Client: The target is a BON domain-containing protein from an unclassified Methylobacterium.

Target sequence: MAKNSSGSRGKTNPEIEPAYRALVLGKDGSLVGSVRLDSRNDEEACARAKALVDGHAIELWQGVRFIEHFPMGD

Starting nanobody, numbered sequentially: QVQLVESGGGLVRPGGSLRLSCAASGSTVSDYAMGWYRQAPGKQRELVARIDGDDRPAYADSVKGRFTISRDNAKNAVYLQMNSLKPEDTAVYYCNAVDEDYDYGMYWGQGTQVTVSS

Folding the sequences together gives this model.
């Protein structure tokens, strides 16, 4: 049976903190890709994630922690 | 894998309230970051609310102060309480589960229609 405890379980992190990850979302909310961000803090990660908005909405995460959703412009 | 079924949508007047429910099966909601998205015709699906793996809620600016997401692990369900509804809240609302451990895989329900009209 596949393990699906992502929402509430602890994760093994080979570094001290999980890397930031920007999820690239399609029009129907499908995950079309993700980009690892080597950011030092939330402010830097948000700036980098916001800069990735280009025809796709971006969701910024760090491990299990959701940080922010950056919508595609109208 | 997890299957999600939304309910609670309907027709409501401006200023009214609705409570959406998302029943999960096949897996436990506590294993996912859970969320609600909405999509109006011709528009991109947009995040409405999320409750992440640390049980922290987050909301779109357009719904802050009006909508509340909650998780009930005992009932294996997620809810969206929607108050002070406006015509611009009209959309199909989708329950979403994100599995951070499997490359942020996403699971979606089939949606429930919310229509806010006088």
């Amino acid at each position: 049976m596949a393990k699906n405890s992502s929402g509430s379980r602890g994760k093994t992190n080979p570094e001290i903190e999980p890397a930031y990850r920007a999820l690239v979302l399609g029009k129907d909310g499908s995950l079309v890709g993700s980009v690892r961000l080597d950011s030092r803090n939330d402010e830097e990660a948000c700036a980098r994630a916001k800069a990735l908005v280009d025809g796709h909405a971006i969701e910024l995460w760090q491990g299990v922690r959701f940080i922010e959703h950056f919508p595609m412009g109208d | 894998q997890v299957q999600l079924v939304e309910s609670g949508g309907g027709l409501v007047r401006p200023g009214g309230s609705l409570r959406l429910s998302c029943a999960a099966s096949g897996s436990t909601v506590s294993d996912y970051a859970m969320g609600w998205y909405r999509q109006a015709p011709g528009k991109q699906r947009e995040l409405v609310a999320r409750i992440d793996g640390d049980d922290r809620p987050a909301y779109a600016d357009s719904v802050k102060g009006r909508f509340t997401i909650s998780r009930d692990n005992a009932k294996n369900a997620v809810y969206l309480q929607m108050n002070s509804l406006k015509p611009e809240d009209t959309a199909v609302y989708y329950c979403n589960a994100v599995d951070e451990d499997y490359d942020y895989g996403m699971y979606w329900g089939q949606g429930t229609q919310v229509t806010v009209s006088s």

Consultant: Every structure and binding verdict here is a prediction from modelling, not a measurement.

Client: What does Y102L/Y104F do in the nanobody's CDR3?

Consultant: Y102 has no steady contact, while Y104 rests against target R21, L23 and W61 and hydrogen-bonds to the target's G63 backbone. The design is a poorer predicted binder. F104 keeps the packing but lacks the hydroxyl for that bond, a likely cause, though L102 could contribute.

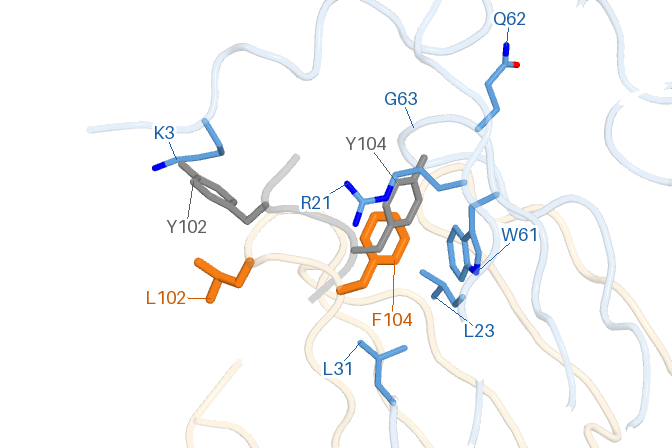
Y102L/Y104F near target R21, L23, W61 and G63, with old side chains gray, new ones orange and target residues blue. Each close-up shows one of several predicted models, with close polar atoms joined by dashes; the text counts only contacts that most of the models share.

Client: And D31T/D54T/V98S?

Consultant: D31 in CDR1 has no lasting partner, D54 in CDR2 grazes target V64 and R65, and V98 in CDR3 leans on target W61. These swaps are expected to reduce affinity sharply. No reliable pose emerges, but polar serine may suit the tryptophan less than valine does.

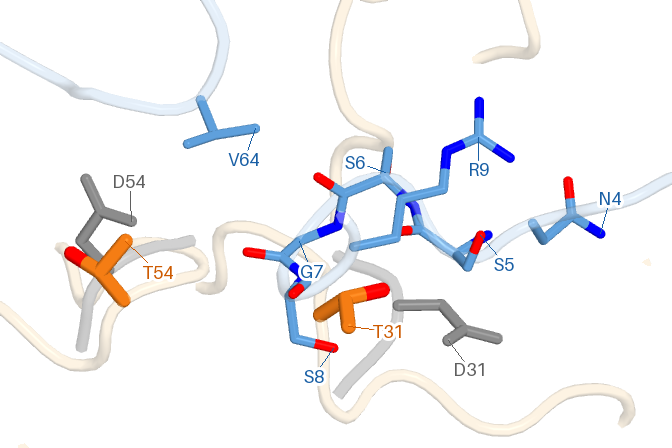
D31T/D54T overlaid on the reference pose, near target N4 to R9 and V64.

Client: How about G53I/Y104L?

Consultant: G53 in CDR2 makes a backbone-to-backbone hydrogen bond with target V64, and Y104 holds the patch around target W61. The pair is predicted to destabilize the complex. Placement is uncertain, though leucine can supply neither tyrosine's flat ring nor its hydroxyl.

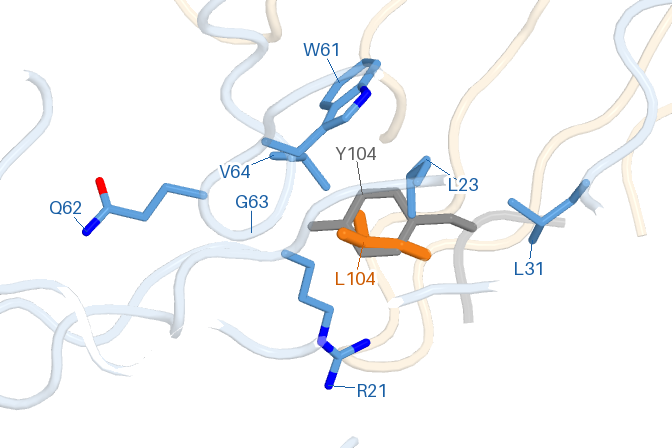
Y104L near target R21, L23, W61 and G63.

Client: What about Y32W/R50S?

Consultant: Y32 in CDR1 has no steady contact. R50 in CDR2 forms a salt bridge with target E59 and lies against target W61 and F66. This is a much poorer predicted binder, with no dependable pose. Serine is probably too short to replace arginine's packing, and it has no charge.

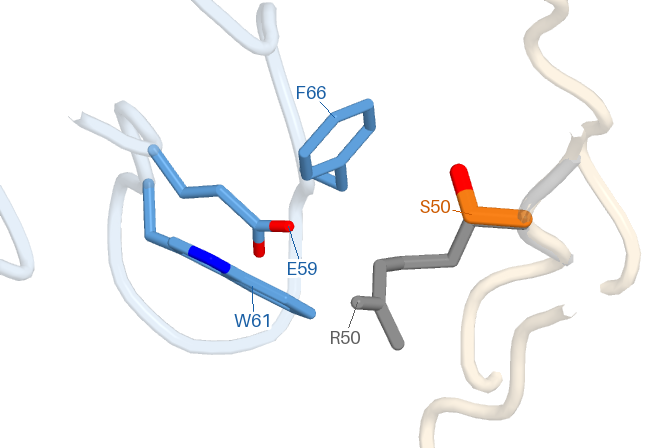
R50S overlaid on the reference pose, near target E59, W61 and F66.

Client: Does S30D/R50V differ?

Consultant: It replaces the same bridging arginine, along with S30, an unengaged CDR1 residue. Again, a large loss of affinity is expected, and the pose is unresolved. Losing R50 is the shared suspect, since greasy valine cannot pair with target E59.

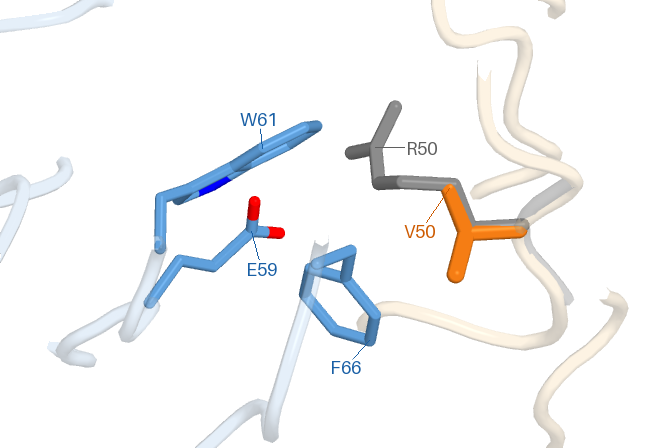
R50V overlaid on the reference pose, near target E59, W61 and F66.

Client: What happens with S27E/Y32N?

Consultant: Neither CDR1 residue touches the target consistently. Predicted affinity is essentially unchanged. The replacements find no partners either, which suggests these positions have some latitude.

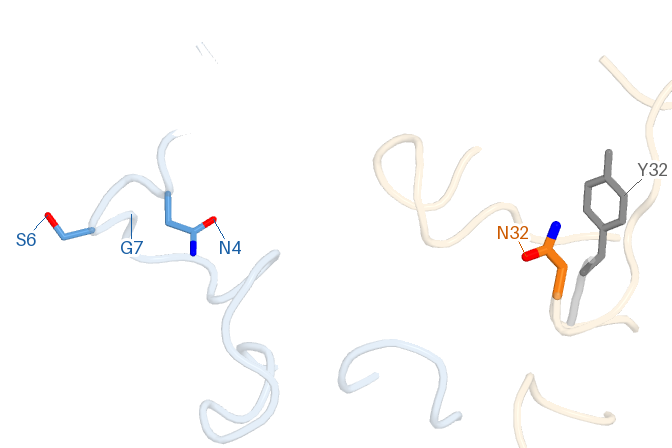
Y32N near target N4, S6 and G7.

Client: And R50W/E100Q/Y104I?

Consultant: Besides R50's salt bridge and Y104's patch, this involves E100 in CDR3, which sits against target W61, G63 and V64. The combination is predicted to destabilize the complex severely. With no trustworthy pose I cannot divide the blame, but both the positive charge and the tyrosine hydroxyl are gone.

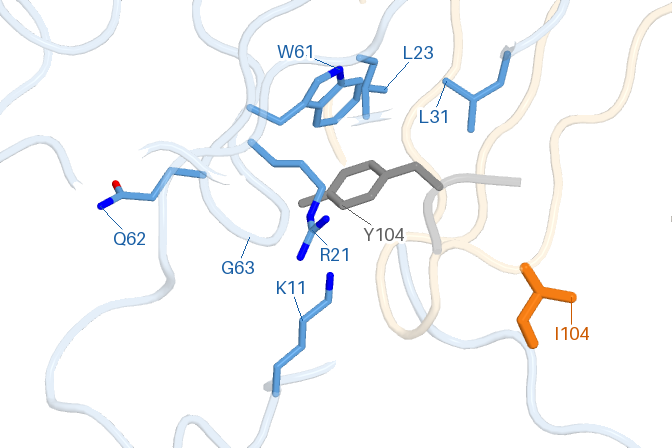
Y104I overlaid on the reference pose, near target R21, L23 and W61.

Client: How does G53R/Y104K fare?

Consultant: G53 bonds to the target's V64 backbone, and Y104 covers target R21, L23 and W61. The design is expected to reduce affinity. Its pose is uncertain, but lysine would plausibly be uncomfortable beside the target's positive R21 and hydrophobic L23.

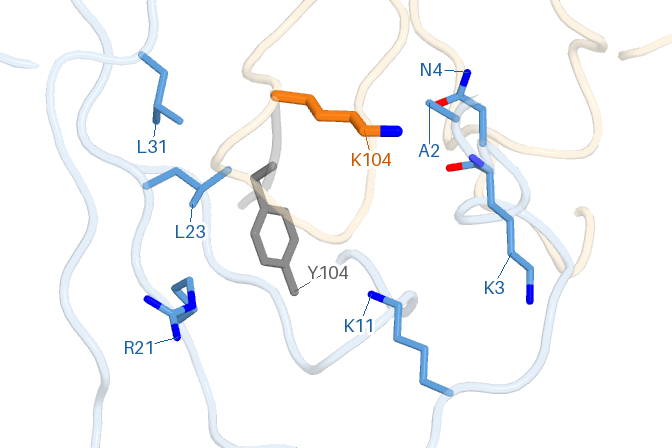
Y104K overlaid on the reference pose, near target R21, L23 and L31.

Client: What of Y32N/A58G/D99E?

Consultant: Of these, only A58 in CDR2 has a steady contact, with target F66. The result is a poorer predicted binder. Glycine loses that contact, and the other two gain none. Since Y32N appeared in a neutral design, I suspect the missing methyl group, though D99E in CDR3 is not excluded.

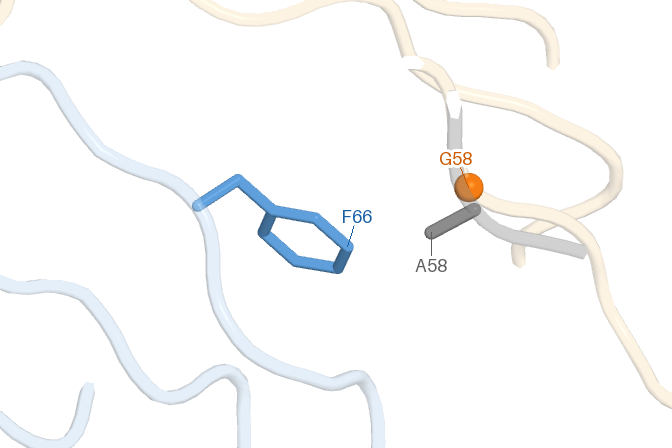
A58G beside target F66.

Client: And R50P/G53S/Y104K?

Consultant: The old residues bond to target E59, V64 and G63, respectively. Replacing them together is predicted to destabilize the complex greatly. No convincing pose forms. Proline removes the salt bridge and may distort the nanobody's strand, compounding the loss of tyrosine.

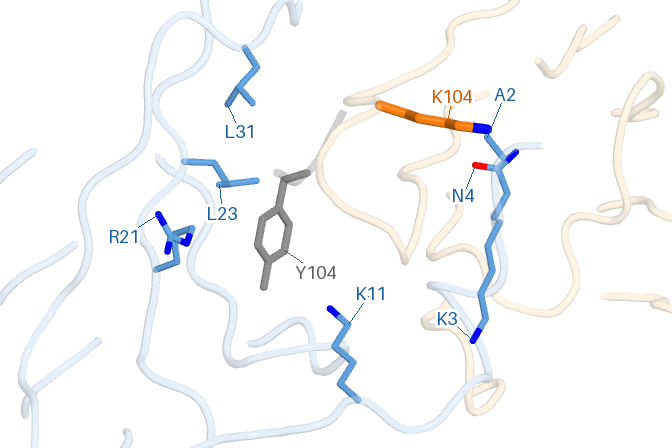
Y104K overlaid on the reference pose, near target K11, R21 and L23.

Client: What about D31F/G53Q?

Consultant: D31 has no regular partner, and G53 meets target V64 through its backbone. Affinity is expected to fall steeply. The model cannot place this design reliably, so contacts do not reveal which swap is responsible.

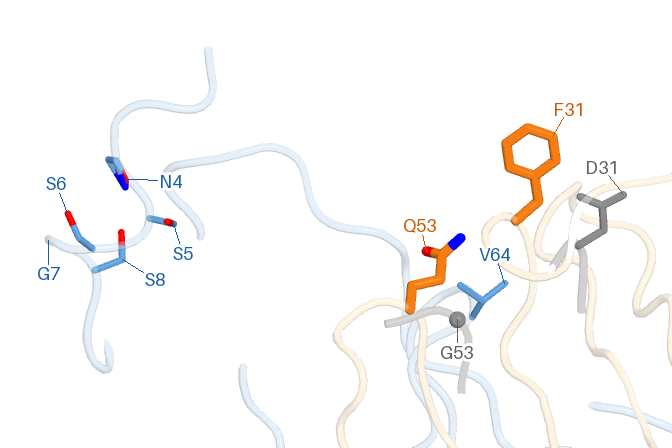
D31F/G53Q near target N4 to S8 and V64.

Client: And G53R/D54L?

Consultant: G53 has that backbone bond, while D54 only brushes target V64 and R65. This pair is predicted to stabilize the complex and becomes the reference. The bond disappears, but both new side chains pack against target V64. Leucine probably suits that nonpolar surface better than aspartate. Glycine is evidently replaceable, which points toward Y104K as the trouble in G53R/Y104K.

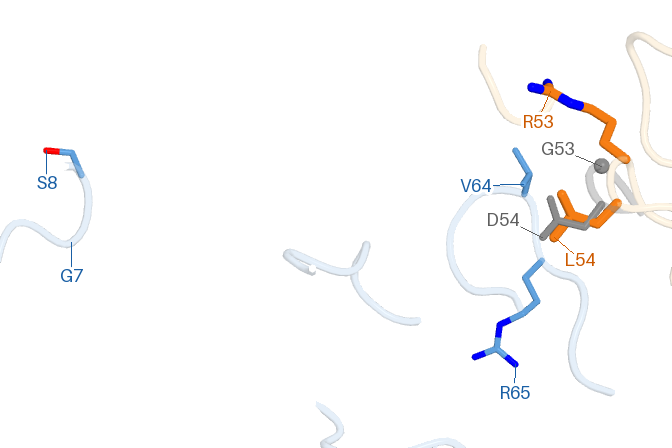
G53R/D54L near target V64 and R65.

Client: From there, what does A58N/E100V do?

Consultant: A58 touches target F66, and E100 now contacts target W61 and V64. The design is a better predicted binder, so both swaps carry forward. Each keeps its partners, and valine plausibly fits those hydrophobic neighbors better than charged glutamate, though neither swap is isolated. The gain comes despite nanobody Q39 and Q44 losing hydrogen bonds to the target's K27 and G26 backbone.

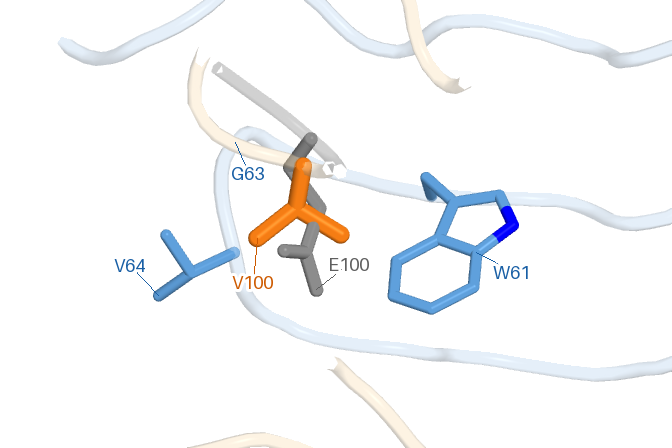
E100V near target W61, G63 and V64.

Client: How about R50I/L54F?

Consultant: R50 bridges to target E59, and L54 packs against target V64. The swaps are expected to reduce affinity. I50 still touches target W61 and F66 but forms no salt bridge, suggesting that packing alone falls short. F54 hardly reaches target V64, and nanobody D52 loses its bond to the target's F66 backbone, although Q39 regains its own.

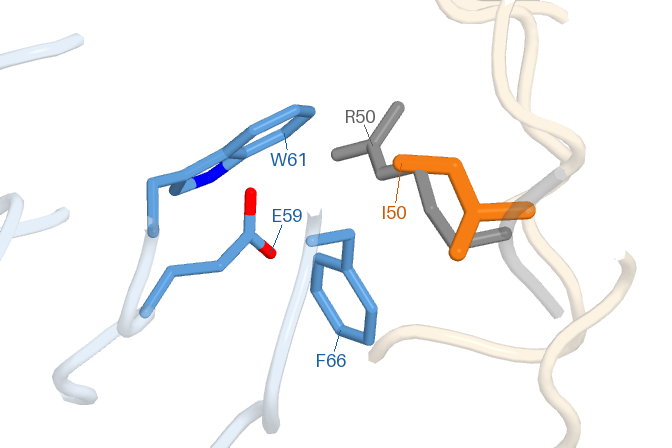
R50I near target E59, W61 and F66.

Client: And A33P/R53L?

Consultant: A33 in CDR1 sits against target W61, while R53 only skims target V64 in this reference. This is a far poorer predicted binder. P33 keeps its contact, L53 packs on target V64, and nanobody Q39 recovers its bond, but D52 loses its bond and L54 its packing. Proline's rigidity or leucine's bulk may displace CDR2.

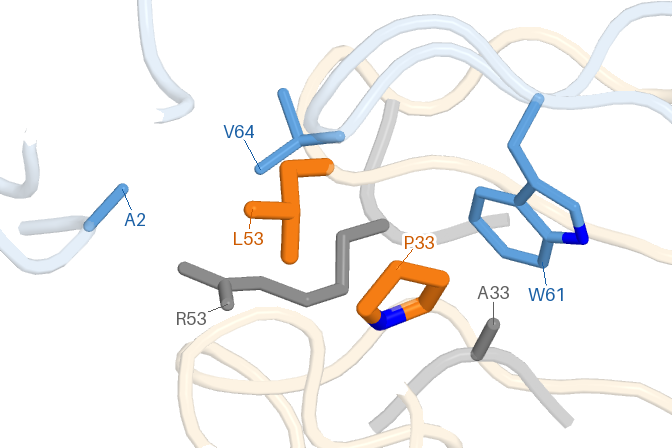
A33P/R53L near target W61 and V64.

Client: What does D55L/Y102R/D103E do?

Consultant: D55 in CDR2 and Y102 have no steady contacts, and D103 in CDR3 just grazes target L31. The trio is expected to enhance affinity and becomes the reference. The new residues touch no more than the old ones, so their contacts do not explain the gain.

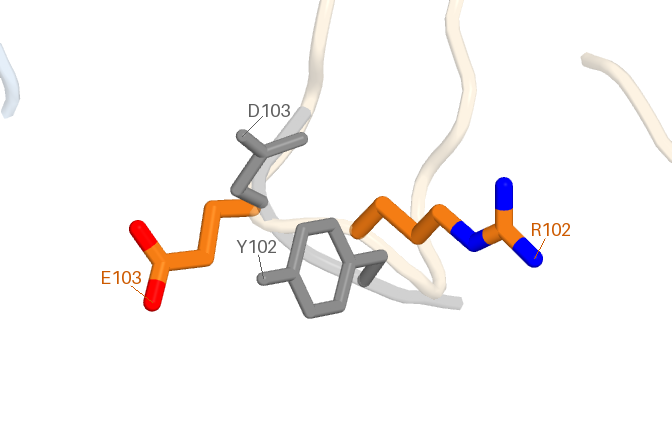
Y102R/D103E, with no target residue close enough to draw.

Client: Which design is best overall?

Consultant: That one, carrying G53R/D54L/D55L/A58N/E100V/Y102R/D103E. It is a far better predicted binder than the start, with a confidently modelled interface.

Final sequence: QVQLVESGGGLVRPGGSLRLSCAASGSTVSDYAMGWYRQAPGKQRELVARIDRLLRPNYADSVKGRFTISRDNAKNAVYLQMNSLKPEDTAVYYCNAVDVDREYGMYWGQGTQVTVSS

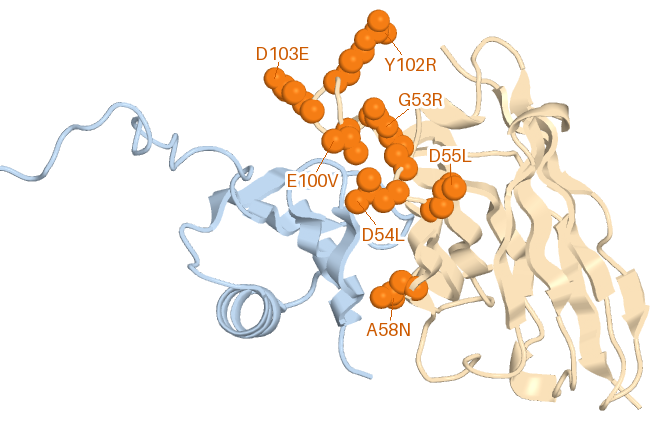
The whole final complex, with the target pale blue, the nanobody pale orange and changed side chains as orange spheres.

Client: So what does this target want from a binder?

Consultant: The predictions favor covering the target's W61, V64 and F66 with compact hydrophobic groups while satisfying the nearby polar ones. On the nanobody, that means A33, V98 and V100 against W61, L54 against V64, and L47 and N58 against F66. N58 also bonds to the target's I67 backbone in the final model.

They favor arginine at nanobody position 50, sharing target E59 with Y37, and tyrosine at 104 for both ring and hydroxyl. Every design replacing either fares worse in prediction, though always alongside other swaps. Also preserve the nanobody's bonds to the target backbone: D52 to F66, and framework Q39 and R45 to the K27–D28 loop.

The predictions argue against proline at nanobody position 33 combined with leucine at 53, and cast doubt on glycine at 58 and serine at 98. Positions 27 and 32 appear more forgiving, but a residue without contacts is not automatically safe to swap.